Nanobody design against the UPF0102 protein NLF92_03020 from Alteromonadaceae

Target sequence: MAQNNAQFAYARGLLVEQKVARYLQSKGLILVTQNFSAKCGEIDLVMRDKATWVFVEVKYRKKGSHGTALEQFTAQKRRKLTAAIYVFMAKYNLNPNHVEHRIDLVAIDGNKARWLTSI

Starting nanobody, numbered sequentially rather than by an antibody scheme: QVQLQESGGGLVQAGGSLRLSCAASGSIKSIIVAGWYRQAPGKQREFVAISNEIRARYAGSVKGRFTISRDNAKNTVYLQMNSLEPEDTAVYYCNVLVDKGEYWGQGTQVTVSA

The two are predicted to dock like this:
Amino acid sequence: MAQNNAQFAYARGLLVEQKVARYLQSKGLILVTQNFSAKCGEIDLVMRDKATWVFVEVKYRKKGSHGTALEQFTAQKRRKLTAAIYVFMAKYNLNPNHVEHRIDLVAIDGNKARWLTSI
Amino acid sequence: QVQLQESGGGLVQAGGSLRLSCAASGSIKSIIVAGWYRQAPGKQREFVAISNEIRARYAGSVKGRFTISRDNAKNTVYLQMNSLEPEDTAVYYCNVLVDKGEYWGQGTQVTVSA
Repeated sequence: MAQNNAQFAYARGLLVEQKVARYLQSKGLILVTQNFSAKCGEIDLVMRDKATWVFVEVKYRKKGSHGTALEQFTAQKRRKLTAAIYVFMAKYNLNPNHVEHRIDLVAIDGNKARWLTSI
Repeated sequence: QVQLQESGGGLVQAGGSLRLSCAASGSIKSIIVAGWYRQAPGKQREFVAISNEIRARYAGSVKGRFTISRDNAKNTVYLQMNSLEPEDTAVYYCNVLVDKGEYWGQGTQVTVSA
């Protein structure tokens, strides 16, 4: 019962990220990869917006949680995401000082999505 | 070791067409993302087109005239340029992201005469 619920929640998370990727592509972004994983952290979506690399955090806001999705994107979570971005850049031989990049947040609150750029 | 070879540039009259090619050699599995950028004399390099396997996006100034495409069997990326204008005169650079990283071509000159 609990194991089945955890597997179900994981599958829903993947479906939500796929829908976000499709939404962002409809807005003109190009998907590079999904679910990049490193020891230090994870990147949900890696996208391109013309010449700019866009690293996307997908956040599902639980009912009854405190604060907005942006407020729930803590300094600790940002540090882990940033570390994963640098691992990604090293893997693909990208120099962070010469490559335009940004972090975006897509917050899912029930059936609503909010796209926050350059957070 | 991955190398990019661009070709297809040259001199063309306004209203004409060119097709640029960018062949990736070396041991690669696939081209994940491909793009074209250009730089005119005295200007900054600017975005022209980018694609993955499903979707493409273009700079506003070339939309409807330029088409990015690829041939995965040849590991080659193309830019079809129609209805060329003198303002399209530039060195065109291909850019690819492959499993081994990001690579840039050396550039090919496109000159559009009035």

All structures and binding changes described here are computed predictions, not measurements.

Problem: Does replacing the binder's Asp99 with Tyr improve or worsen predicted binding?

Solution: It worsens it greatly. In the starting design, our reference until something beats it, Asp99 in CDR3 only grazes the target's Tyr92. With Tyr there, no reliable complex is predicted. So faint a contact cannot explain the loss, though the short Asp may help shape the loop.

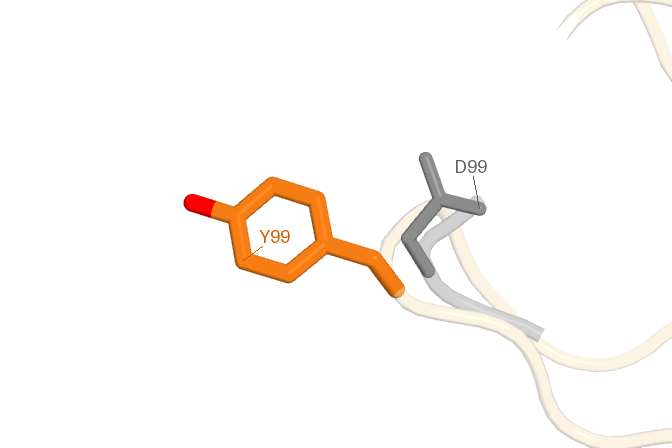
Asp99 to Tyr, with the old side chain gray and the new one orange; target residues, blue in these close-ups, are too distant to appear here. Dashes in these pictures mark polar contacts in a single prediction; the text counts only contacts that most of the models share.

Problem: Is predicted binding weaker or stronger with Glu102 to Tyr in the binder's CDR3?

Solution: Neither. Glu102 lies against the target's Leu94 and makes a backbone-to-backbone hydrogen bond with its Tyr92. Tyr keeps both contacts and adds packing against the target's Trp53, while the binder's Asn52 loses a hydrogen bond to the target's Gln25. Gain and loss may cancel, and Glu102 stays.

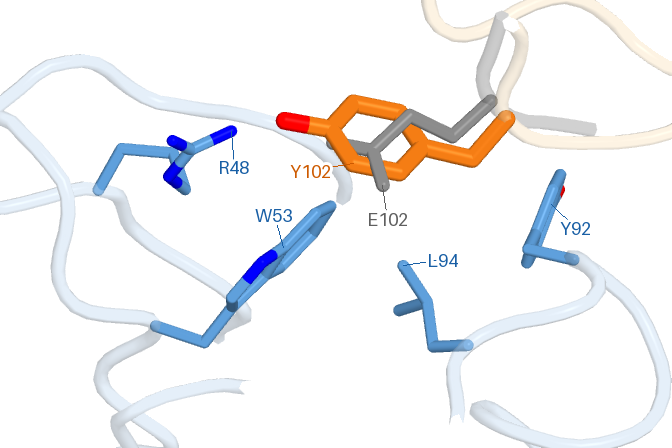
Glu102 to Tyr, with the target's Arg48, Trp53, Tyr92 and Leu94.

Problem: Is the design with Ile32 to Phe in CDR1 predicted to be a poorer binder than the reference?

Solution: Yes, a far poorer one. The binder's Ile32 makes only glancing contact with the target's Val32 and Tyr92. Phe might seem a good match for such neighbors, but the model can no longer place the binder with confidence. Perhaps Ile32 matters more to the nanobody's own structure than to the interface.

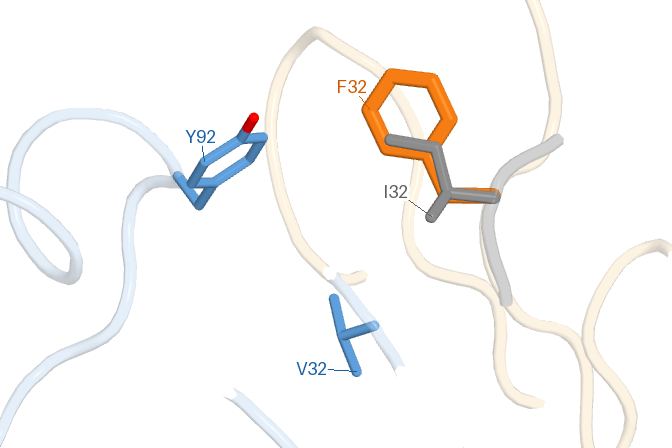
Ile32 to Phe, with the target's Val32 and Tyr92.

Problem: Where does the design with the binder's Glu102 changed to Gly land relative to the reference?

Solution: Far below it in predicted binding, with no dependable binding arrangement. Gly removes the side chain that rests on the target's Leu94. It could in principle still hydrogen-bond to the target's Tyr92 through its backbone, but its flexibility may loosen this end of CDR3.

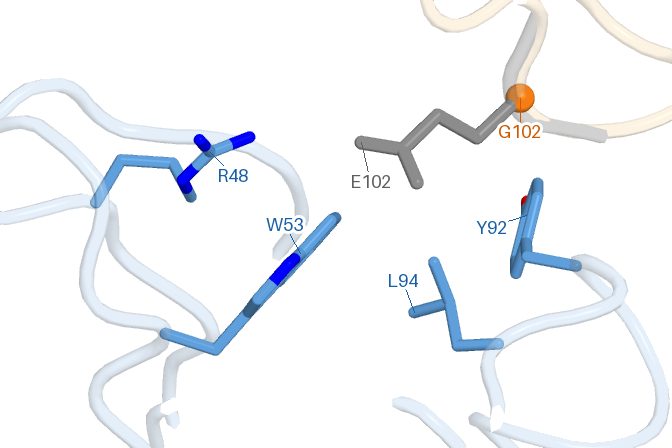
Glu102 to Gly, laid onto the earlier design's pose, with the target's Arg48, Trp53, Tyr92 and Leu94.

Problem: Does the binder's Ile32 to Leu improve or worsen predicted binding?

Solution: It worsens it sharply, and the modelled complex becomes uncertain. Leu has the same size and hydrophobic character as Ile but branches one carbon farther out. Light contact with the target's Val32 and Tyr92 hardly accounts for such sensitivity, which suggests that CDR1 needs a particular shape here.

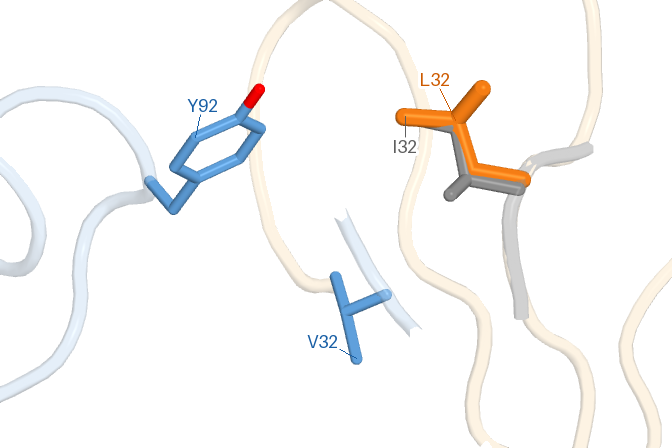
Ile32 to Leu, with the target's Val32 and Tyr92.

Problem: Weaker or stronger in the prediction: the binder with Ile50 to Ser in CDR2?

Solution: Neither. Ile50 leans on the target's Arg48, whereas the small, polar Ser just brushes the target's Ile30. Other contacts rearrange: the binder's Tyr37 trades its hydrogen bond to Arg48 for one to the backbone of the target's Lys50. The binder's Glu102 forms a salt bridge with Arg48, and its Val33 meets Ile30. These may make up for the lost packing, and the reference keeps Ile50.

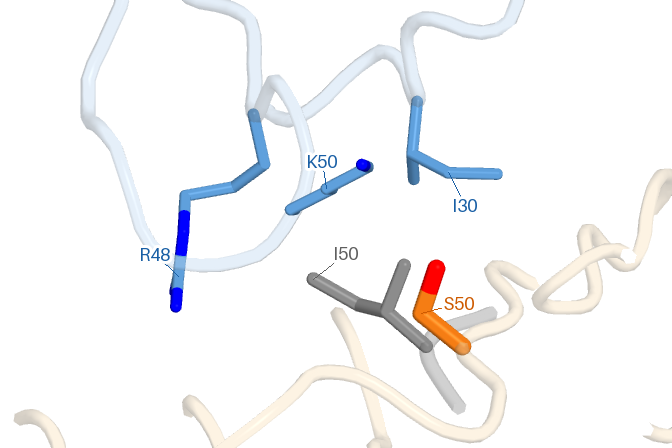
Ile50 to Ser, with the target's Ile30, Arg48 and Lys50.

Problem: Does Glu102 to Ile make the nanobody a poorer predicted binder than the reference?

Solution: Yes, much poorer. Glu's contacts with the target's Tyr92 and Leu94 give way to an uncertain placement, so a hydrophobic side chain is evidently not enough. Glu and Tyr both reach well out and have no branch at the first side-chain carbon. Ile, shorter and branched there, may fit badly.

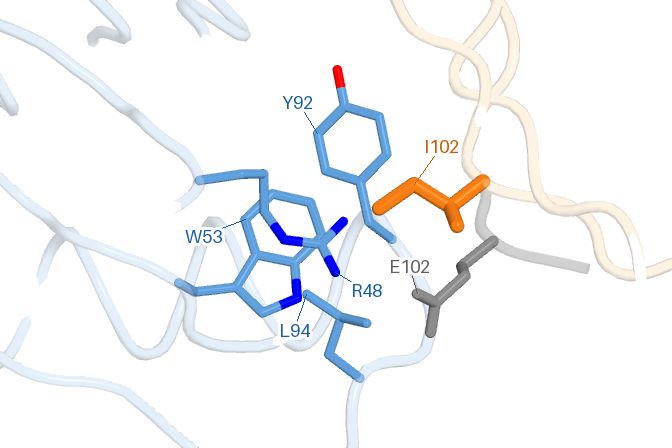
Glu102 to Ile, with the target's Arg48, Trp53, Tyr92 and Leu94.

Problem: Where does the binder with Ile32 to Val land relative to the reference?

Solution: Far below it in predicted binding, again without a trustworthy complex. Val keeps the branching of Ile and lacks only one carbon. Larger, equal-sized and smaller replacements all fare badly, which points to an exact fit for Ile32. Its marginal contacts with the target's Val32 and Tyr92 do not reveal why.

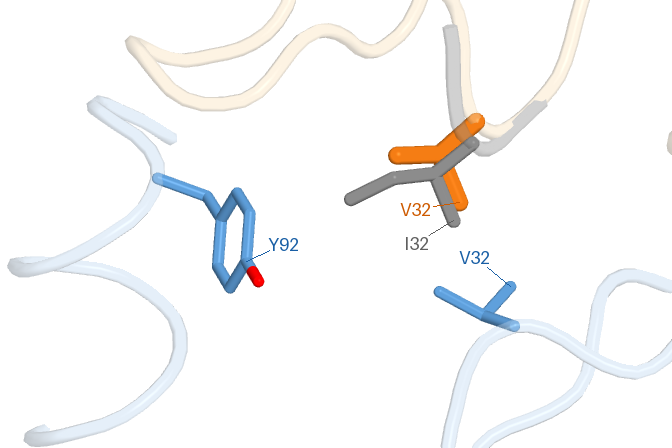
Ile32 to Val, with the target's Val32 and Tyr92.

Problem: Does Val98 to Ala in the binder's CDR3 improve or worsen predicted binding?

Solution: Neither; it looks neutral. Val and Ala both only skim the target's Tyr92, so the two extra methyl groups of Val seem to contribute little. The reference is unchanged.

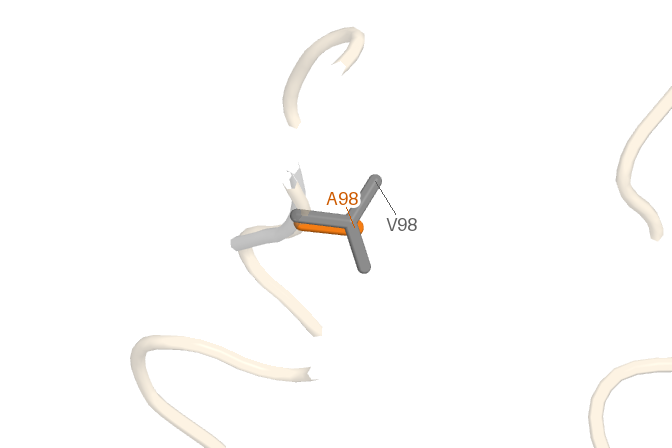
Val98 to Ala, with no target residue near enough to be drawn.

Problem: Is the binder expected to be weaker or stronger with Asp99 to Glu?

Solution: Weaker, though the drop is smaller than with Tyr. Asp99 scarcely reaches the target's Tyr92, and with Glu the binder's position is in doubt. Since Glu keeps the negative charge, charge alone seems insufficient. The loop may depend on the shorter reach of Asp.

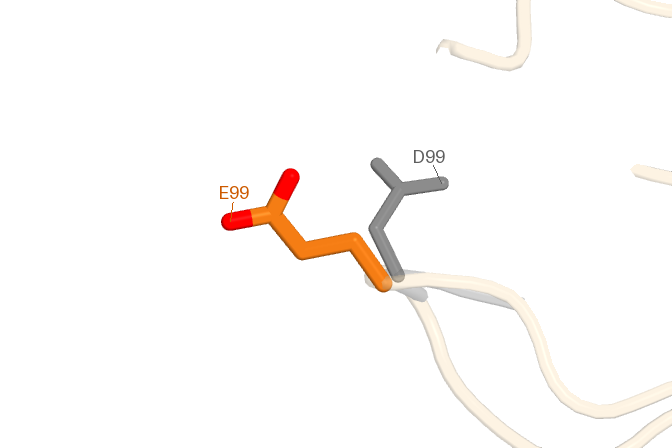
Asp99 to Glu, with no target residue near enough to be drawn.

Problem: Is the design with Arg55 to Tyr in CDR2 a poorer predicted binder than the reference?

Solution: No, it is a far better one, and it becomes the reference. Both the binder's Arg55 and its replacement rest against Gln25, on a target helix, so the contacts do not explain the gain. One possibility is that a long, positively charged side chain is unfavorable here and that removing it helps.

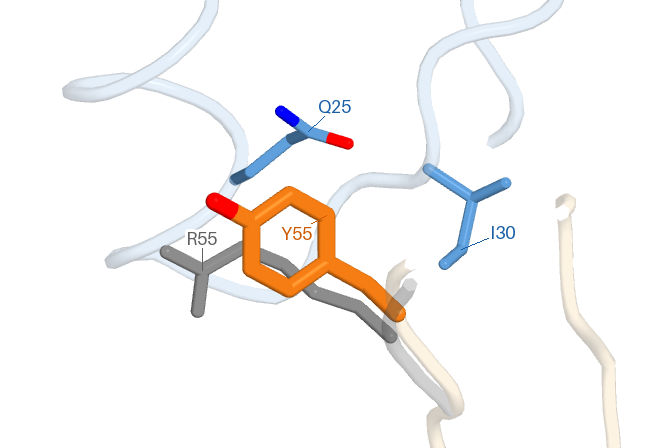
Arg55 to Tyr, with the target's Gln25 and Ile30.

Problem: With Tyr55 in the binder, where does Glu102 to Tyr land relative to the reference?

Solution: On par in predicted binding. As before, Tyr102 preserves the contact with the target's Leu94 and the backbone hydrogen bond with Tyr92, and also reaches Trp53. The binder's Tyr55 additionally meets the target's Leu29. More contacts need not mean a better design, and Glu102 is retained.

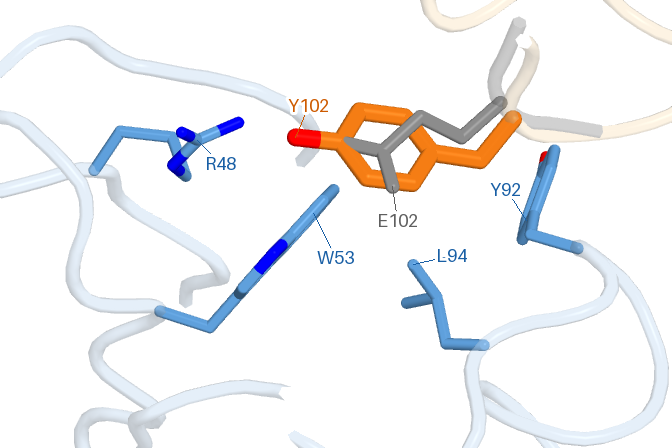
Glu102 to Tyr in the binder carrying Tyr55, with the target's Arg48, Trp53, Tyr92 and Leu94.

Problem: Does the binder's Ile50 to Phe improve or worsen predicted binding?

Solution: It worsens it severely. Ile50 sits against the target's Arg48, and with Phe no convincing complex emerges. Since the smaller Ser is tolerated, the likely trouble is a lack of room for a rigid ring. Ile50 stays.

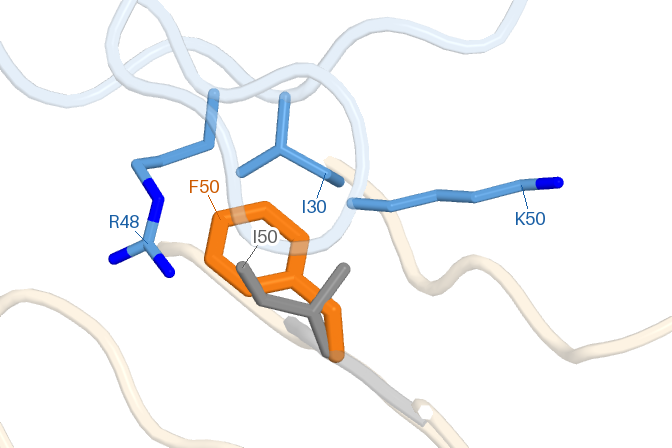
Ile50 to Phe, laid onto the earlier design's pose, with the target's Ile30, Arg48 and Lys50.

Problem: Is predicted binding weaker or stronger with Leu97 to Phe in the binder's CDR3?

Solution: Stronger, and this design becomes the reference. Leu97 packs against the target's Trp53 and Tyr92. Phe keeps both and extends to the target's Val32 and Phe88. The broad ring probably fills this largely aromatic patch between helix and strands more completely. Elsewhere, the binder's Arg57 picks up a hydrogen bond to the backbone of the target's Gly28, a contact also seen in the starting design.

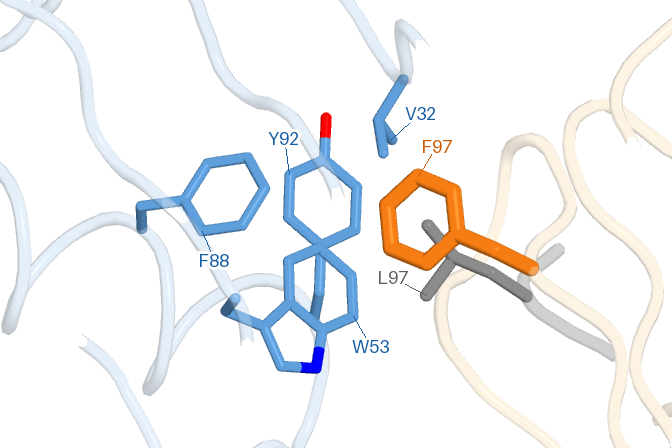
Leu97 to Phe, with the target's Val32, Trp53, Phe88 and Tyr92.

Problem: Is the design with Arg57 to Asn in CDR2 predicted to bind more poorly than the reference?

Solution: No, about equally. The binder's Arg57 hydrogen-bonds to the backbone of the target's Gln25 and Gly28, and lies against Gly28 and Ile30. The shorter Asn keeps only the Gly28 contacts, but the binder's Val33 and Ile50 now cover Ile30. The binder's Glu102 loses its backbone bond with the target's Tyr92 and gains a salt bridge with the target's Arg48. These exchanges appear to balance, and Arg57 stays.

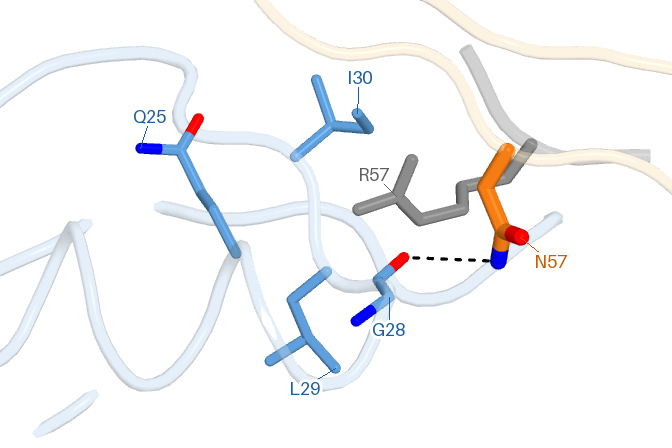
Arg57 to Asn, with the target's Gln25, Gly28, Leu29 and Ile30.

Problem: Where does the binder with Tyr55 to Gly land relative to the reference?

Solution: On par in predicted binding, so Tyr55 is kept. Gly gives up the packing on the target's Gln25 and only grazes its Ile30, which the binder's Val33 now contacts. The binder's Arg57 lets go of Ile30 and the Gln25 backbone, and forms a salt bridge with the target's Asp49 while nearing the like charge of its Lys50. The ring is apparently dispensable here. The earlier gain may therefore owe more to losing Arg55 than to adding Tyr, although these new contacts could be compensating.

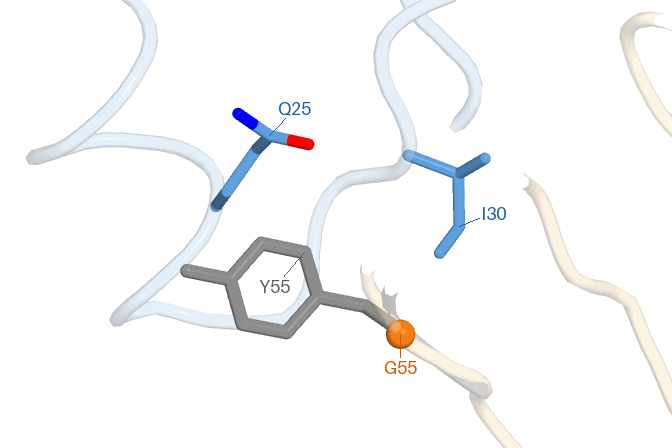
Tyr55 to Gly, with the target's Gln25 and Ile30.

The best design overall carries Arg55 to Tyr and Leu97 to Phe. It is predicted to bind far better than the starting nanobody, with a confidently modelled interface.

Its sequence: QVQLQESGGGLVQAGGSLRLSCAASGSIKSIIVAGWYRQAPGKQREFVAISNEIYARYAGSVKGRFTISRDNAKNTVYLQMNSLEPEDTAVYYCNVFVDKGEYWGQGTQVTVSA

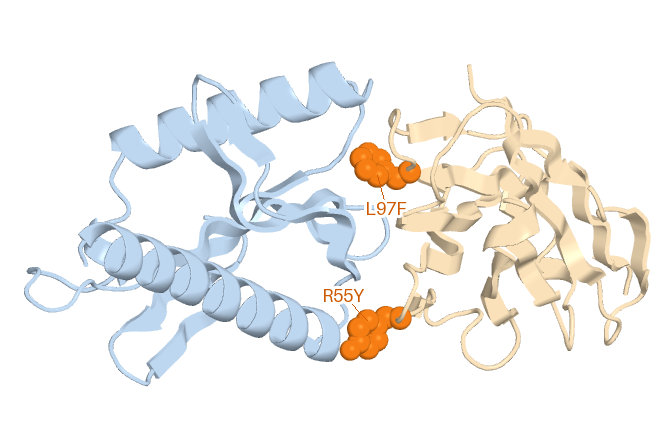
The whole final complex, with the target pale blue, the binder pale orange and the side chains that differ from the start as orange spheres.

What does this target want from a binder? The predictions favor an aromatic ring at binder position 97, covering the target's Val32, Trp53, Phe88 and Tyr92. Nearby, position 102 does best with a long side chain, Glu or Tyr, against the target's Leu94. In CDR2, they favor an uncharged residue over Arg at position 55, with Tyr and Gly comparable. Position 57 accepts Arg or Asn, each hydrogen-bonding to the backbone of the target's Gly28, and position 50 accepts Ile or Ser.

The rest of the modelled interface comes from binder residues that are never varied, so their preferences are untested. Val33 rests on the target's Val32, and Asn52 hydrogen-bonds to the target's Gln25 and Leu31 backbone while touching Ile30. From the framework, Tyr37 hydrogen-bonds to the target's Arg48 and lies against Ala51, and Phe47 meets the target's Lys50.

The predictions argue against Phe at binder position 50 and against Gly or Ile at 102. They also favor leaving the binder's Ile32 and Asp99 alone: both have little contact with the target, yet even conservative replacements lower predicted binding.